The target is a bacterial DUF86 domain-containing protein.

Target sequence: MSPSNVEITKHIFDEIEFILKQTSGIDFLTFSKDGVLQRAVIRSFEIIGEASKKLSVEFKSKYQAIPWKEMAGFRDVLIHDYFGVDIEIVWDIAENQIPKIEPQIKQLIDAEEGRSGQQERINY

Starting nanobody, numbered sequentially along its chain: QVQLQESGGGLVQPGGSLRLSCAASGDISSILMMGWYRQSPGKQRELVATILGDSITGHVYSVKGRFTISRENAKNAWYLQMNSLKPEDTGVYYCHALFDDGDDSWGQGTQVTVSS

All structures and outcomes described here come from computational predictions of the complex, and none has been measured.

Round 1 changes T to Y at position 57, in the binder's CDR2, and the edit is predicted to be tolerated, with no clear gain. T57 forms hydrogen bonds with target Q97 through both its backbone and its side chain. Tyrosine keeps the backbone bond and packs against Q97 instead, while binder H96 loses its contact with target F83. The side-chain bond appears replaceable, but the starting sequence remains the best design so far.

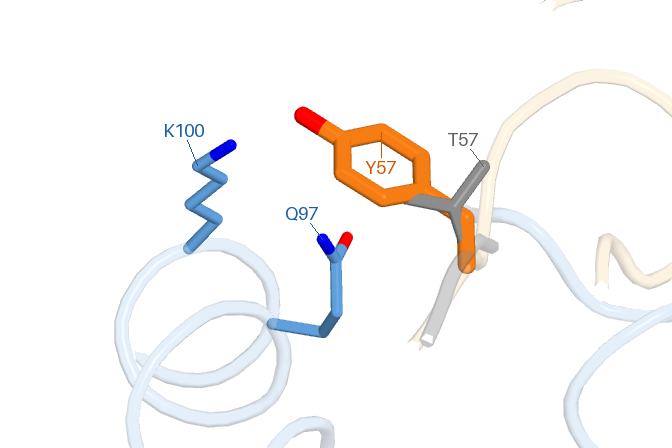
T to Y at position 57 beside target Q97 and K100, with the old side chain in gray, the new one in orange and target residues in blue. The close-ups each come from a single predicted structure, whose polar contacts are dashed; only those that persist from model to model count as bonds in the text.

Round 2 combines G to Y at position 58, in CDR2, with G to A at position 102, in CDR3. The pair is predicted to impair binding and is dropped. G58 lies at the edge of contact with target I89, D92 and I93, and G102 just reaches target H80. The variant cannot be placed on the target with confidence. A tyrosine ring may need more room than position 58 offers, though either edit could be responsible.

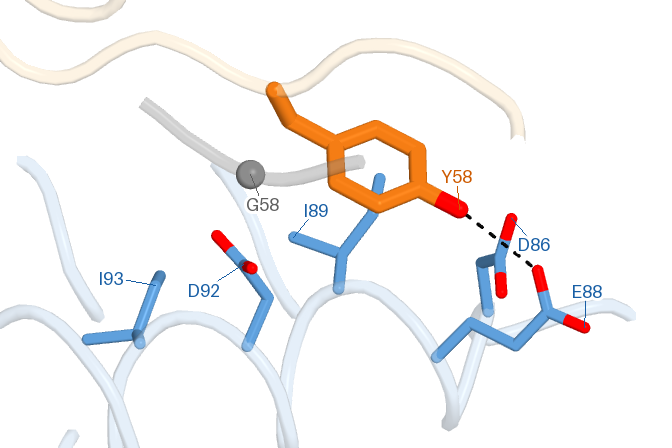
G to Y at position 58, with target D86, E88, I89, D92 and I93.

Round 3 makes two adjacent CDR2 edits, S to T at position 55 and I to T at position 56. The calculation strongly disfavors them, and neither is kept. S55 hydrogen-bonds to target E70, while I56 rests against target P67, E70, F74, I93 and Q97. No reliable binding mode emerges for the variant. Putting a smaller, polar residue on this largely hydrophobic patch is a plausible cause, but the edits are not tested separately.

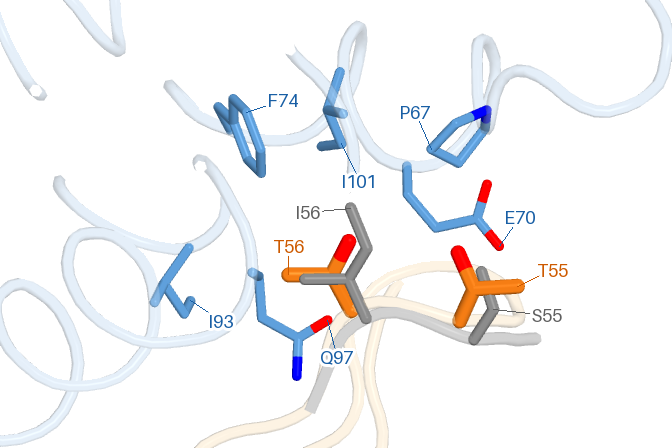
S to T at position 55 and I to T at position 56, overlaid on the earlier design's pose, with target P67, E70, F74, I93, Q97 and I101.

Round 4 changes T to V at position 50, in CDR2, and is predicted to stabilize the complex. Both residues lie against target I89. Valine has nearly the shape of threonine, with a methyl in place of the hydroxyl, so the gain probably comes from giving the isoleucine a fully nonpolar neighbor. The V50 variant becomes the best design so far.

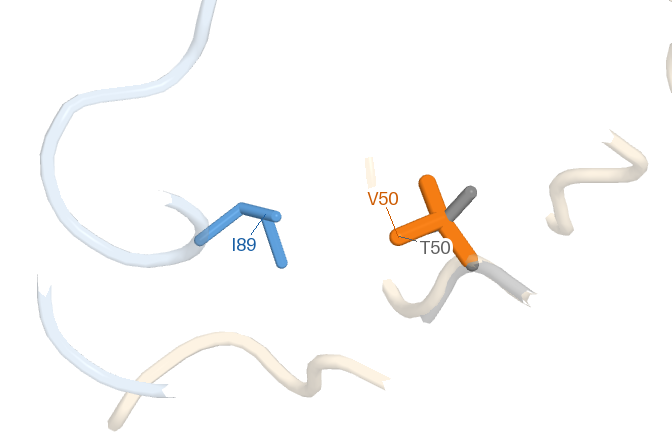
T to V at position 50, with target I89.

In round 5, I to F at position 56 is paired with G to A at position 58. Together they are predicted to improve binding, and both are carried forward. F56 keeps the contacts with target P67, E70 and Q97, and trades F74 and I93 for I101. The methyl of A58 settles against target I89, D92 and I93, which glycine only grazed.

Other contacts shift too: binder L32 gains target V77, L52 moves from V77 to target G73, and L98 moves from target H80 to Y82. A snugger fit of CDR2 against the target's helices may explain the gain, although this round cannot divide the credit.

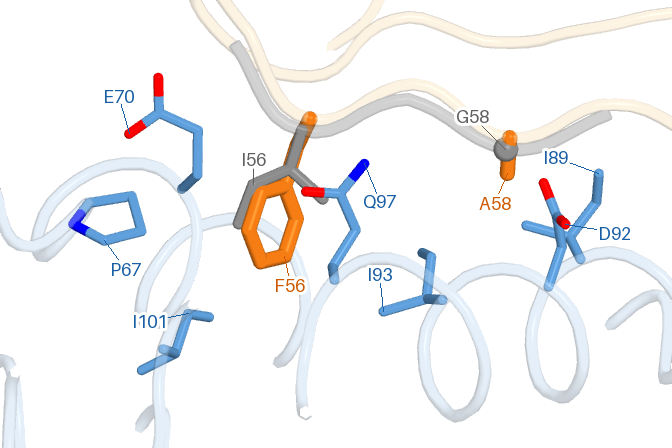
I to F at position 56 and G to A at position 58, with target P67, E70, I89, D92, I93, Q97 and I101.

Round 6 introduces L to Y at position 32, in CDR1, and F to R at position 56. The combination is predicted to be severely damaging and is discarded. L32 lies along target G73, D76 and V77, and F56 covers the patch between target P67 and I101. The calculation finds no dependable arrangement for the new complex. Arginine could in principle pair with target E70, but it also brings a charge to a nonpolar surface, and Y32 adds bulk against a helix. Either could be at fault.

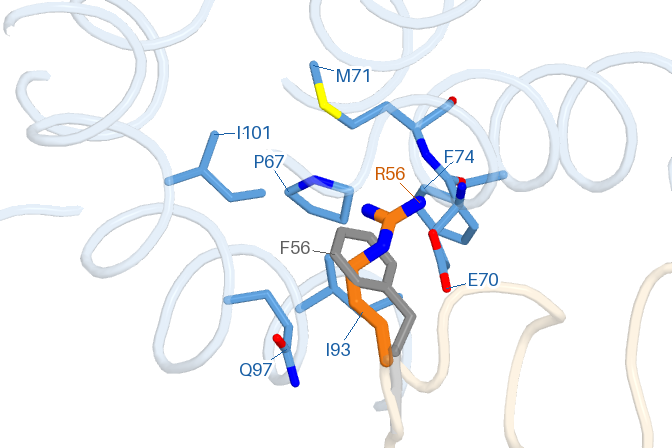
F to R at position 56, overlaid on the earlier design's pose, with target P67, E70, M71, F74, I93, Q97 and I101.

Round 7 tests D to N at position 54, in CDR2, with G to N at position 102. The pair is predicted to be tolerated without advantage, so the best design so far is unchanged. D54 makes a backbone hydrogen bond to target E70 while holding a like charge close to it. N54 removes that charge but also loses the bond. N102 packs against target H80 and Y82 and hydrogen-bonds to H80. The gains and losses may cancel, or each may simply matter little.

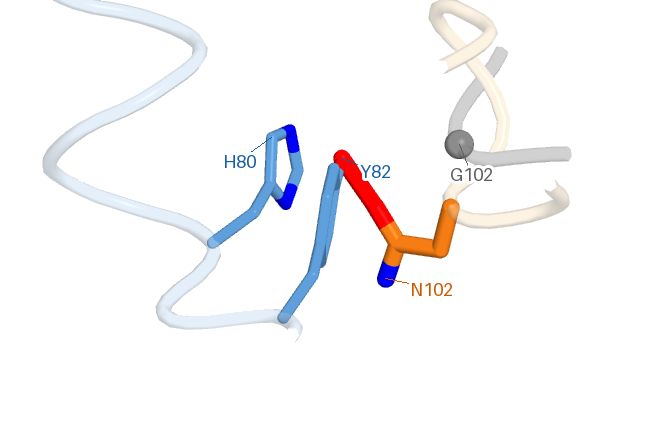
G to N at position 102, with target H80 and Y82.

Round 8 changes S to N at position 55, an edit that is favored by the calculation and joins the best design so far. The hydrogen bond from S55 to target E70 disappears, and N55 only brushes target Q97. Binder D54 loses both its backbone bond to E70 and its unfavorable closeness to that carboxylate, while F56 lets go of target I101. Asparagine often suits tight turns, so the loop may be adjusting in a way that eases charge repulsion. The contacts alone do not establish this.

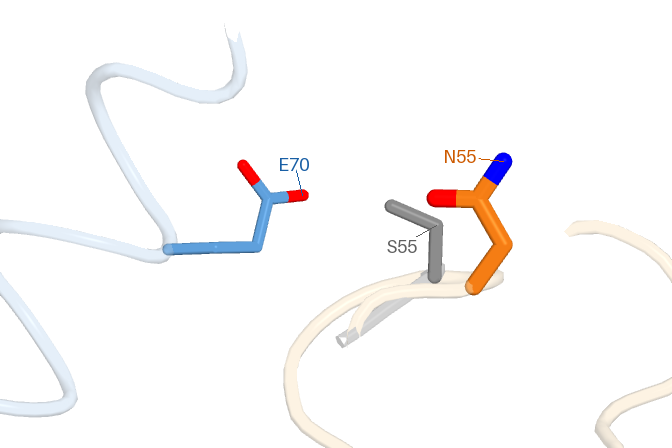
S to N at position 55, with target E70.

Round 9 changes G to K at position 53, in CDR2. It is predicted to destabilize the complex greatly, and glycine stays. G53 makes only glancing contact with target E70, and the lysine variant has no convincingly modelled position on the target. An opposite charge nearby is evidently not enough. The loop may depend on glycine's small size or its freedom to adopt unusual backbone angles.

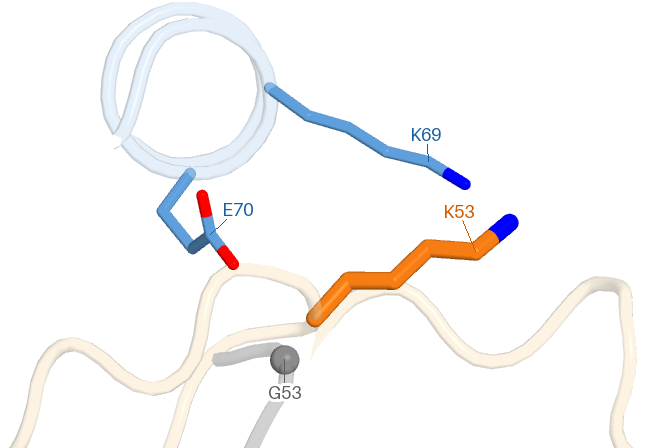
G to K at position 53, overlaid on the earlier design's pose, with target K69 and E70.

In round 10, T to I at position 57 is predicted to impair binding and is not adopted. The backbone hydrogen bond to target Q97 is lost, and I57 has only marginal contact with target D92, I93 and Q97. Binder D54 and N55 form hydrogen bonds to target E70, without making up the difference. Since the tolerated tyrosine of round 1 kept the backbone bond, that bond seems to be what matters at this position.

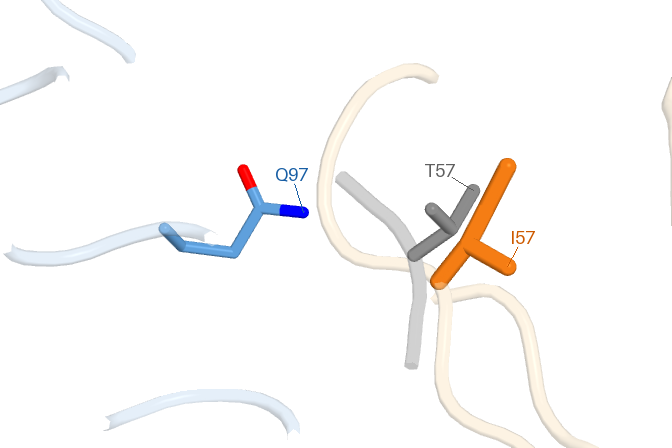
T to I at position 57, with target Q97.

Round 11 changes M to L at position 33, in CDR1, and is disfavored by the calculation, so M33 is retained. Both side chains pack against target V77, and the contacts do not account for the difference. The flexible, unbranched methionine may fit the space more easily than leucine.

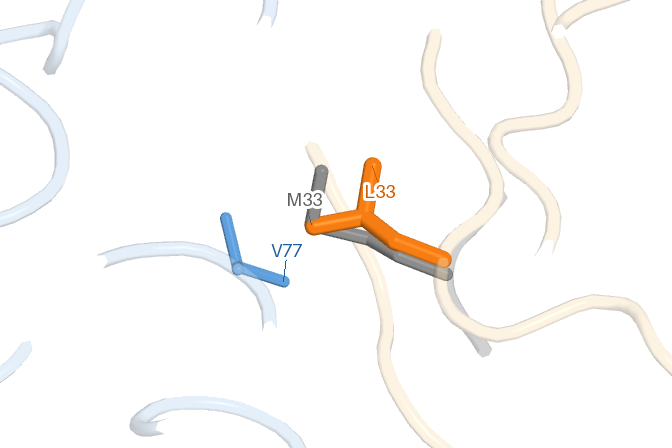
M to L at position 33, with target V77.

Round 12 changes F to Y at position 56. The edit is predicted to be highly damaging and is set aside. In the best design so far, F56 sits among target P67, E70, I93 and Q97, whereas the tyrosine variant yields no trustworthy model of the complex. The only addition is a hydroxyl, which suggests that the tip of the ring has little spare room or no suitable polar partner.

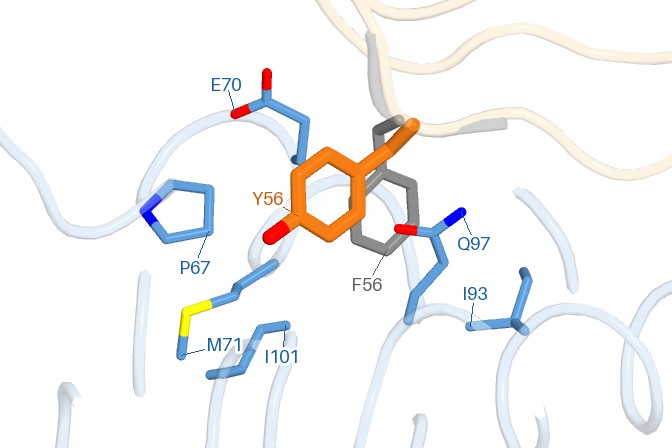
F to Y at position 56, with target P67, E70, M71, I93, Q97 and I101.

Round 13 changes L to Y at position 98, in CDR3, and is predicted to leave binding about the same. Tyrosine keeps the contact with target V77 and exchanges target Y82 for H80, while binder L32 loses target D76 and V77. This part of the interface seems able to accommodate either an aliphatic or an aromatic side chain. With nothing gained, L98 stays.

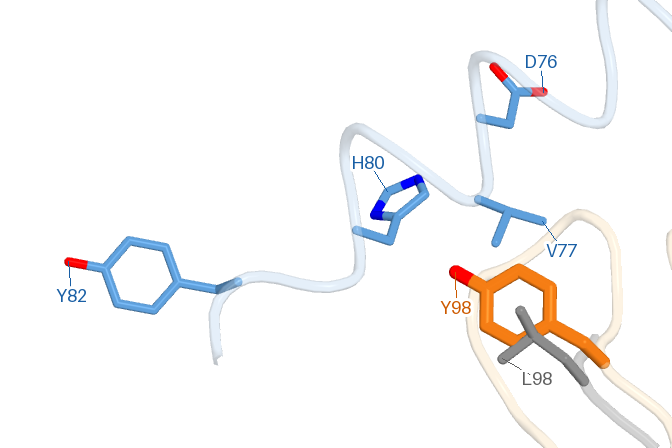
L to Y at position 98, with target D76, V77, H80 and Y82.

Round 14 combines V to F at position 50 with D to S at position 104, in CDR3. The pair is predicted to impair binding substantially, and both edits are dropped. F50 reaches beyond target I89 to F74 and I93, and S104 lacks even the slight contact that D104 had with target F83. Binder V60 and Y61 gain packing on target I89 and E88, respectively, but L32 loses target D76 and V77. The large ring may shift the binder at the expense of CDR1, though a contribution from S104 cannot be excluded.

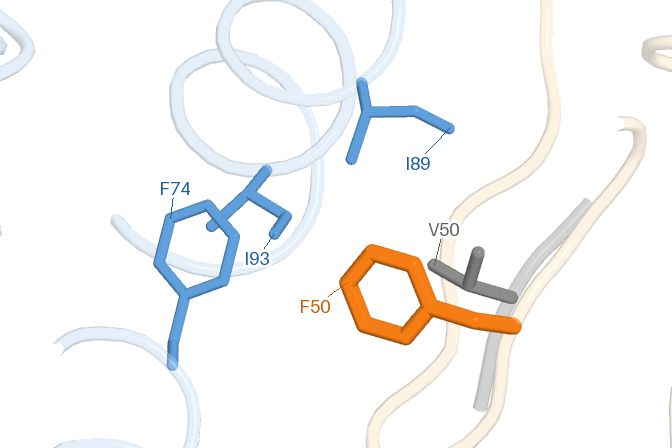
V to F at position 50, with target F74, I89 and I93.

Round 15 changes G to D at position 53. The calculation strongly disfavors it, and it is not kept. Glycine's light contact with target E70 gives way to a complex whose arrangement is uncertain. Repulsion from E70 could contribute, but lysine fared similarly, so the loss of glycine is the likelier common cause.

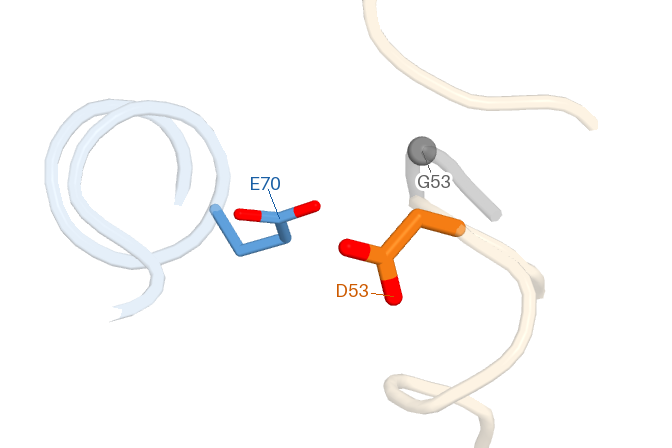
G to D at position 53, with target E70.

In round 16, F to M at position 56 is predicted to destabilize the complex markedly, and F56 remains. Methionine still meets target P67, E70 and Q97, and touches F74 instead of I93. Hydrophobicity alone therefore seems insufficient. A flexible chain probably cannot reproduce the broad, rigid packing surface of the phenyl ring.

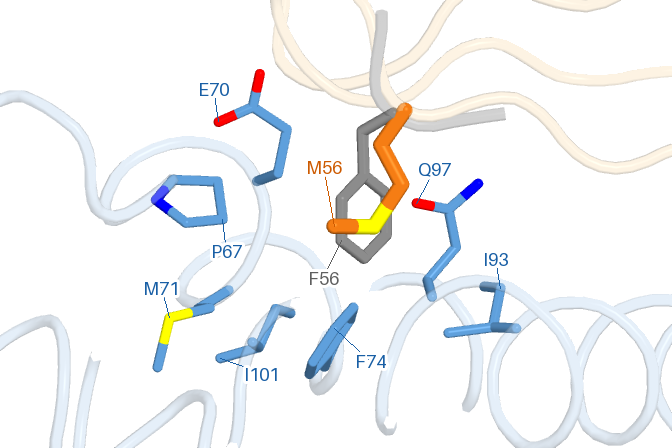
F to M at position 56, with target P67, E70, M71, F74, I93, Q97 and I101.

Round 17 changes G to Y at position 53, which is predicted to be very damaging and is discarded. Y53 packs against target K69 and E70, where glycine made almost no contact, and binder F56 regains target I101. These additions do not offset the cost. Basic, acidic and aromatic replacements all fare poorly here, which points to a need for glycine in the loop itself.

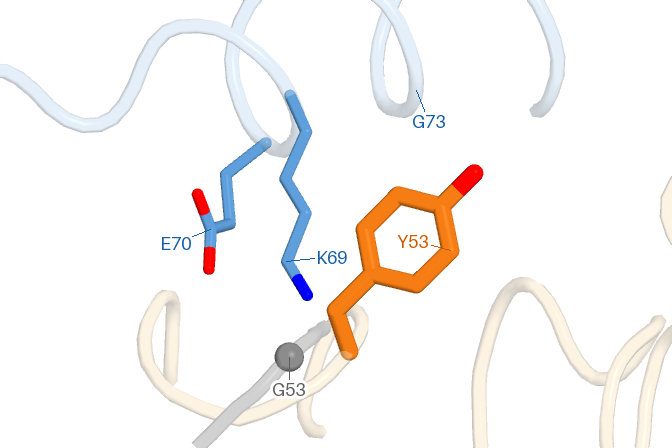
G to Y at position 53, with target K69, E70 and G73.

Round 18 changes A to I at position 58. It is predicted to impair binding severely, so alanine is retained. I58 touches the same target residues, I89, D92 and I93, but its neighbors rearrange. Binder V50 loses target I89, F56 loses I93 and L32 loses V77, while L52 gains V77 and the backbones of D54 and N55 bond to target E70. The larger side chain probably wedges CDR2 out of its close fit.

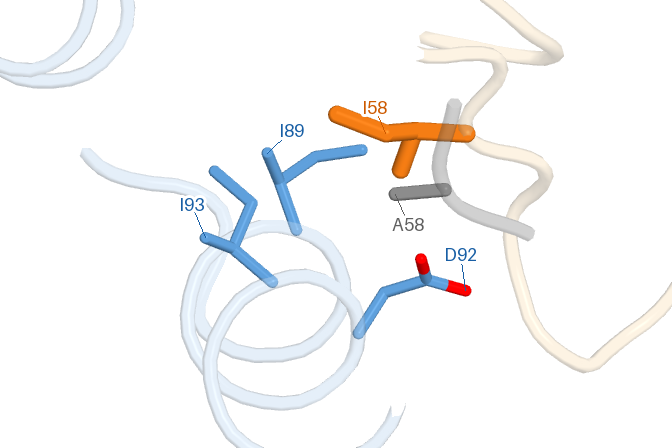
A to I at position 58, with target I89, D92 and I93.

Round 19 changes A to S at position 58, an edit strongly disfavored by the calculation and not carried forward. S58 hydrogen-bonds to target D92 but gives up the packing against I89 and I93. Binder T57 also loses its backbone bond to target Q97, F56 loses I93, and L52 loses target G73. The new polar bond appears to be a poor exchange for a methyl nestled against the isoleucines.

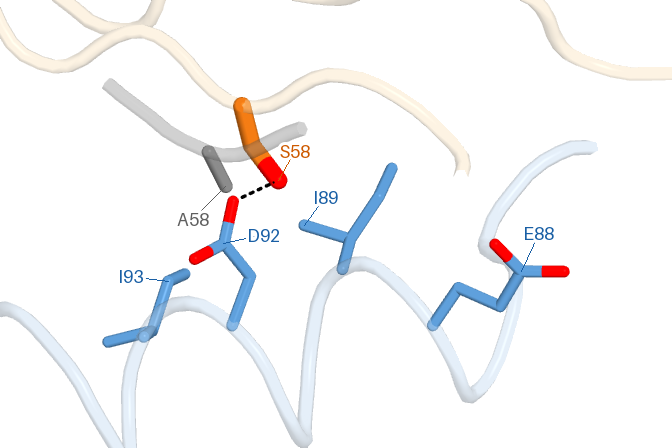
A to S at position 58, with target E88, I89, D92 and I93.

The best design overall is the one reached in round 8. It carries T to V at position 50, S to N at position 55, I to F at position 56 and G to A at position 58, all in CDR2. Its interface is modelled with confidence, and it is predicted to bind far better than the starting nanobody.

Final sequence: QVQLQESGGGLVQPGGSLRLSCAASGDISSILMMGWYRQSPGKQRELVAVILGDNFTAHVYSVKGRFTISRENAKNAWYLQMNSLKPEDTGVYYCHALFDDGDDSWGQGTQVTVSS

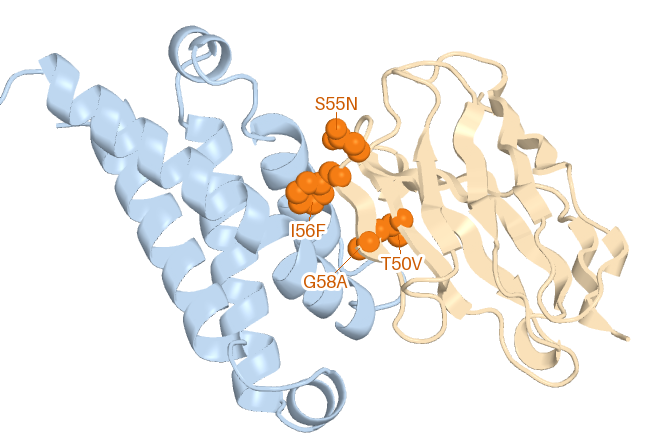
The whole final complex, with the target in pale blue, the binder in pale orange and the side chains that differ from the start as orange spheres.

For this target, the predictions favor a closely fitted CDR2 with nonpolar side chains of the right size. They favor valine at binder position 50 against target I89, alanine at 58 against I89 and I93, and phenylalanine at 56 among P67, E70, I93 and Q97. The loop does best with glycine at 53 and asparagine at 55, and position 57 can hold threonine or tyrosine, both of which preserve the backbone bond to target Q97. Methionine is preferred to leucine at 33, against target V77, while position 98 accepts leucine or tyrosine.

Around this core, binder L32 and L52 pack along the helix bearing target G73, L47 meets target D86 and I89, V60 meets E88, and W106 meets F83. The backbones of binder H59 and Y61 bond to target D92 and E88, respectively, and binder K64 forms salt bridges with target D92 and E95. These contacts belong to the final model, but their individual worth is untested.

The predictions advise against replacing G53, adding bulk or polarity at 58, or exchanging the phenyl ring at 56 for a hydroxylated or flexible side chain. They also give little reason to pursue new hydrogen bonds to target E70 or D92 at the expense of the nonpolar fit and the backbone bond to Q97.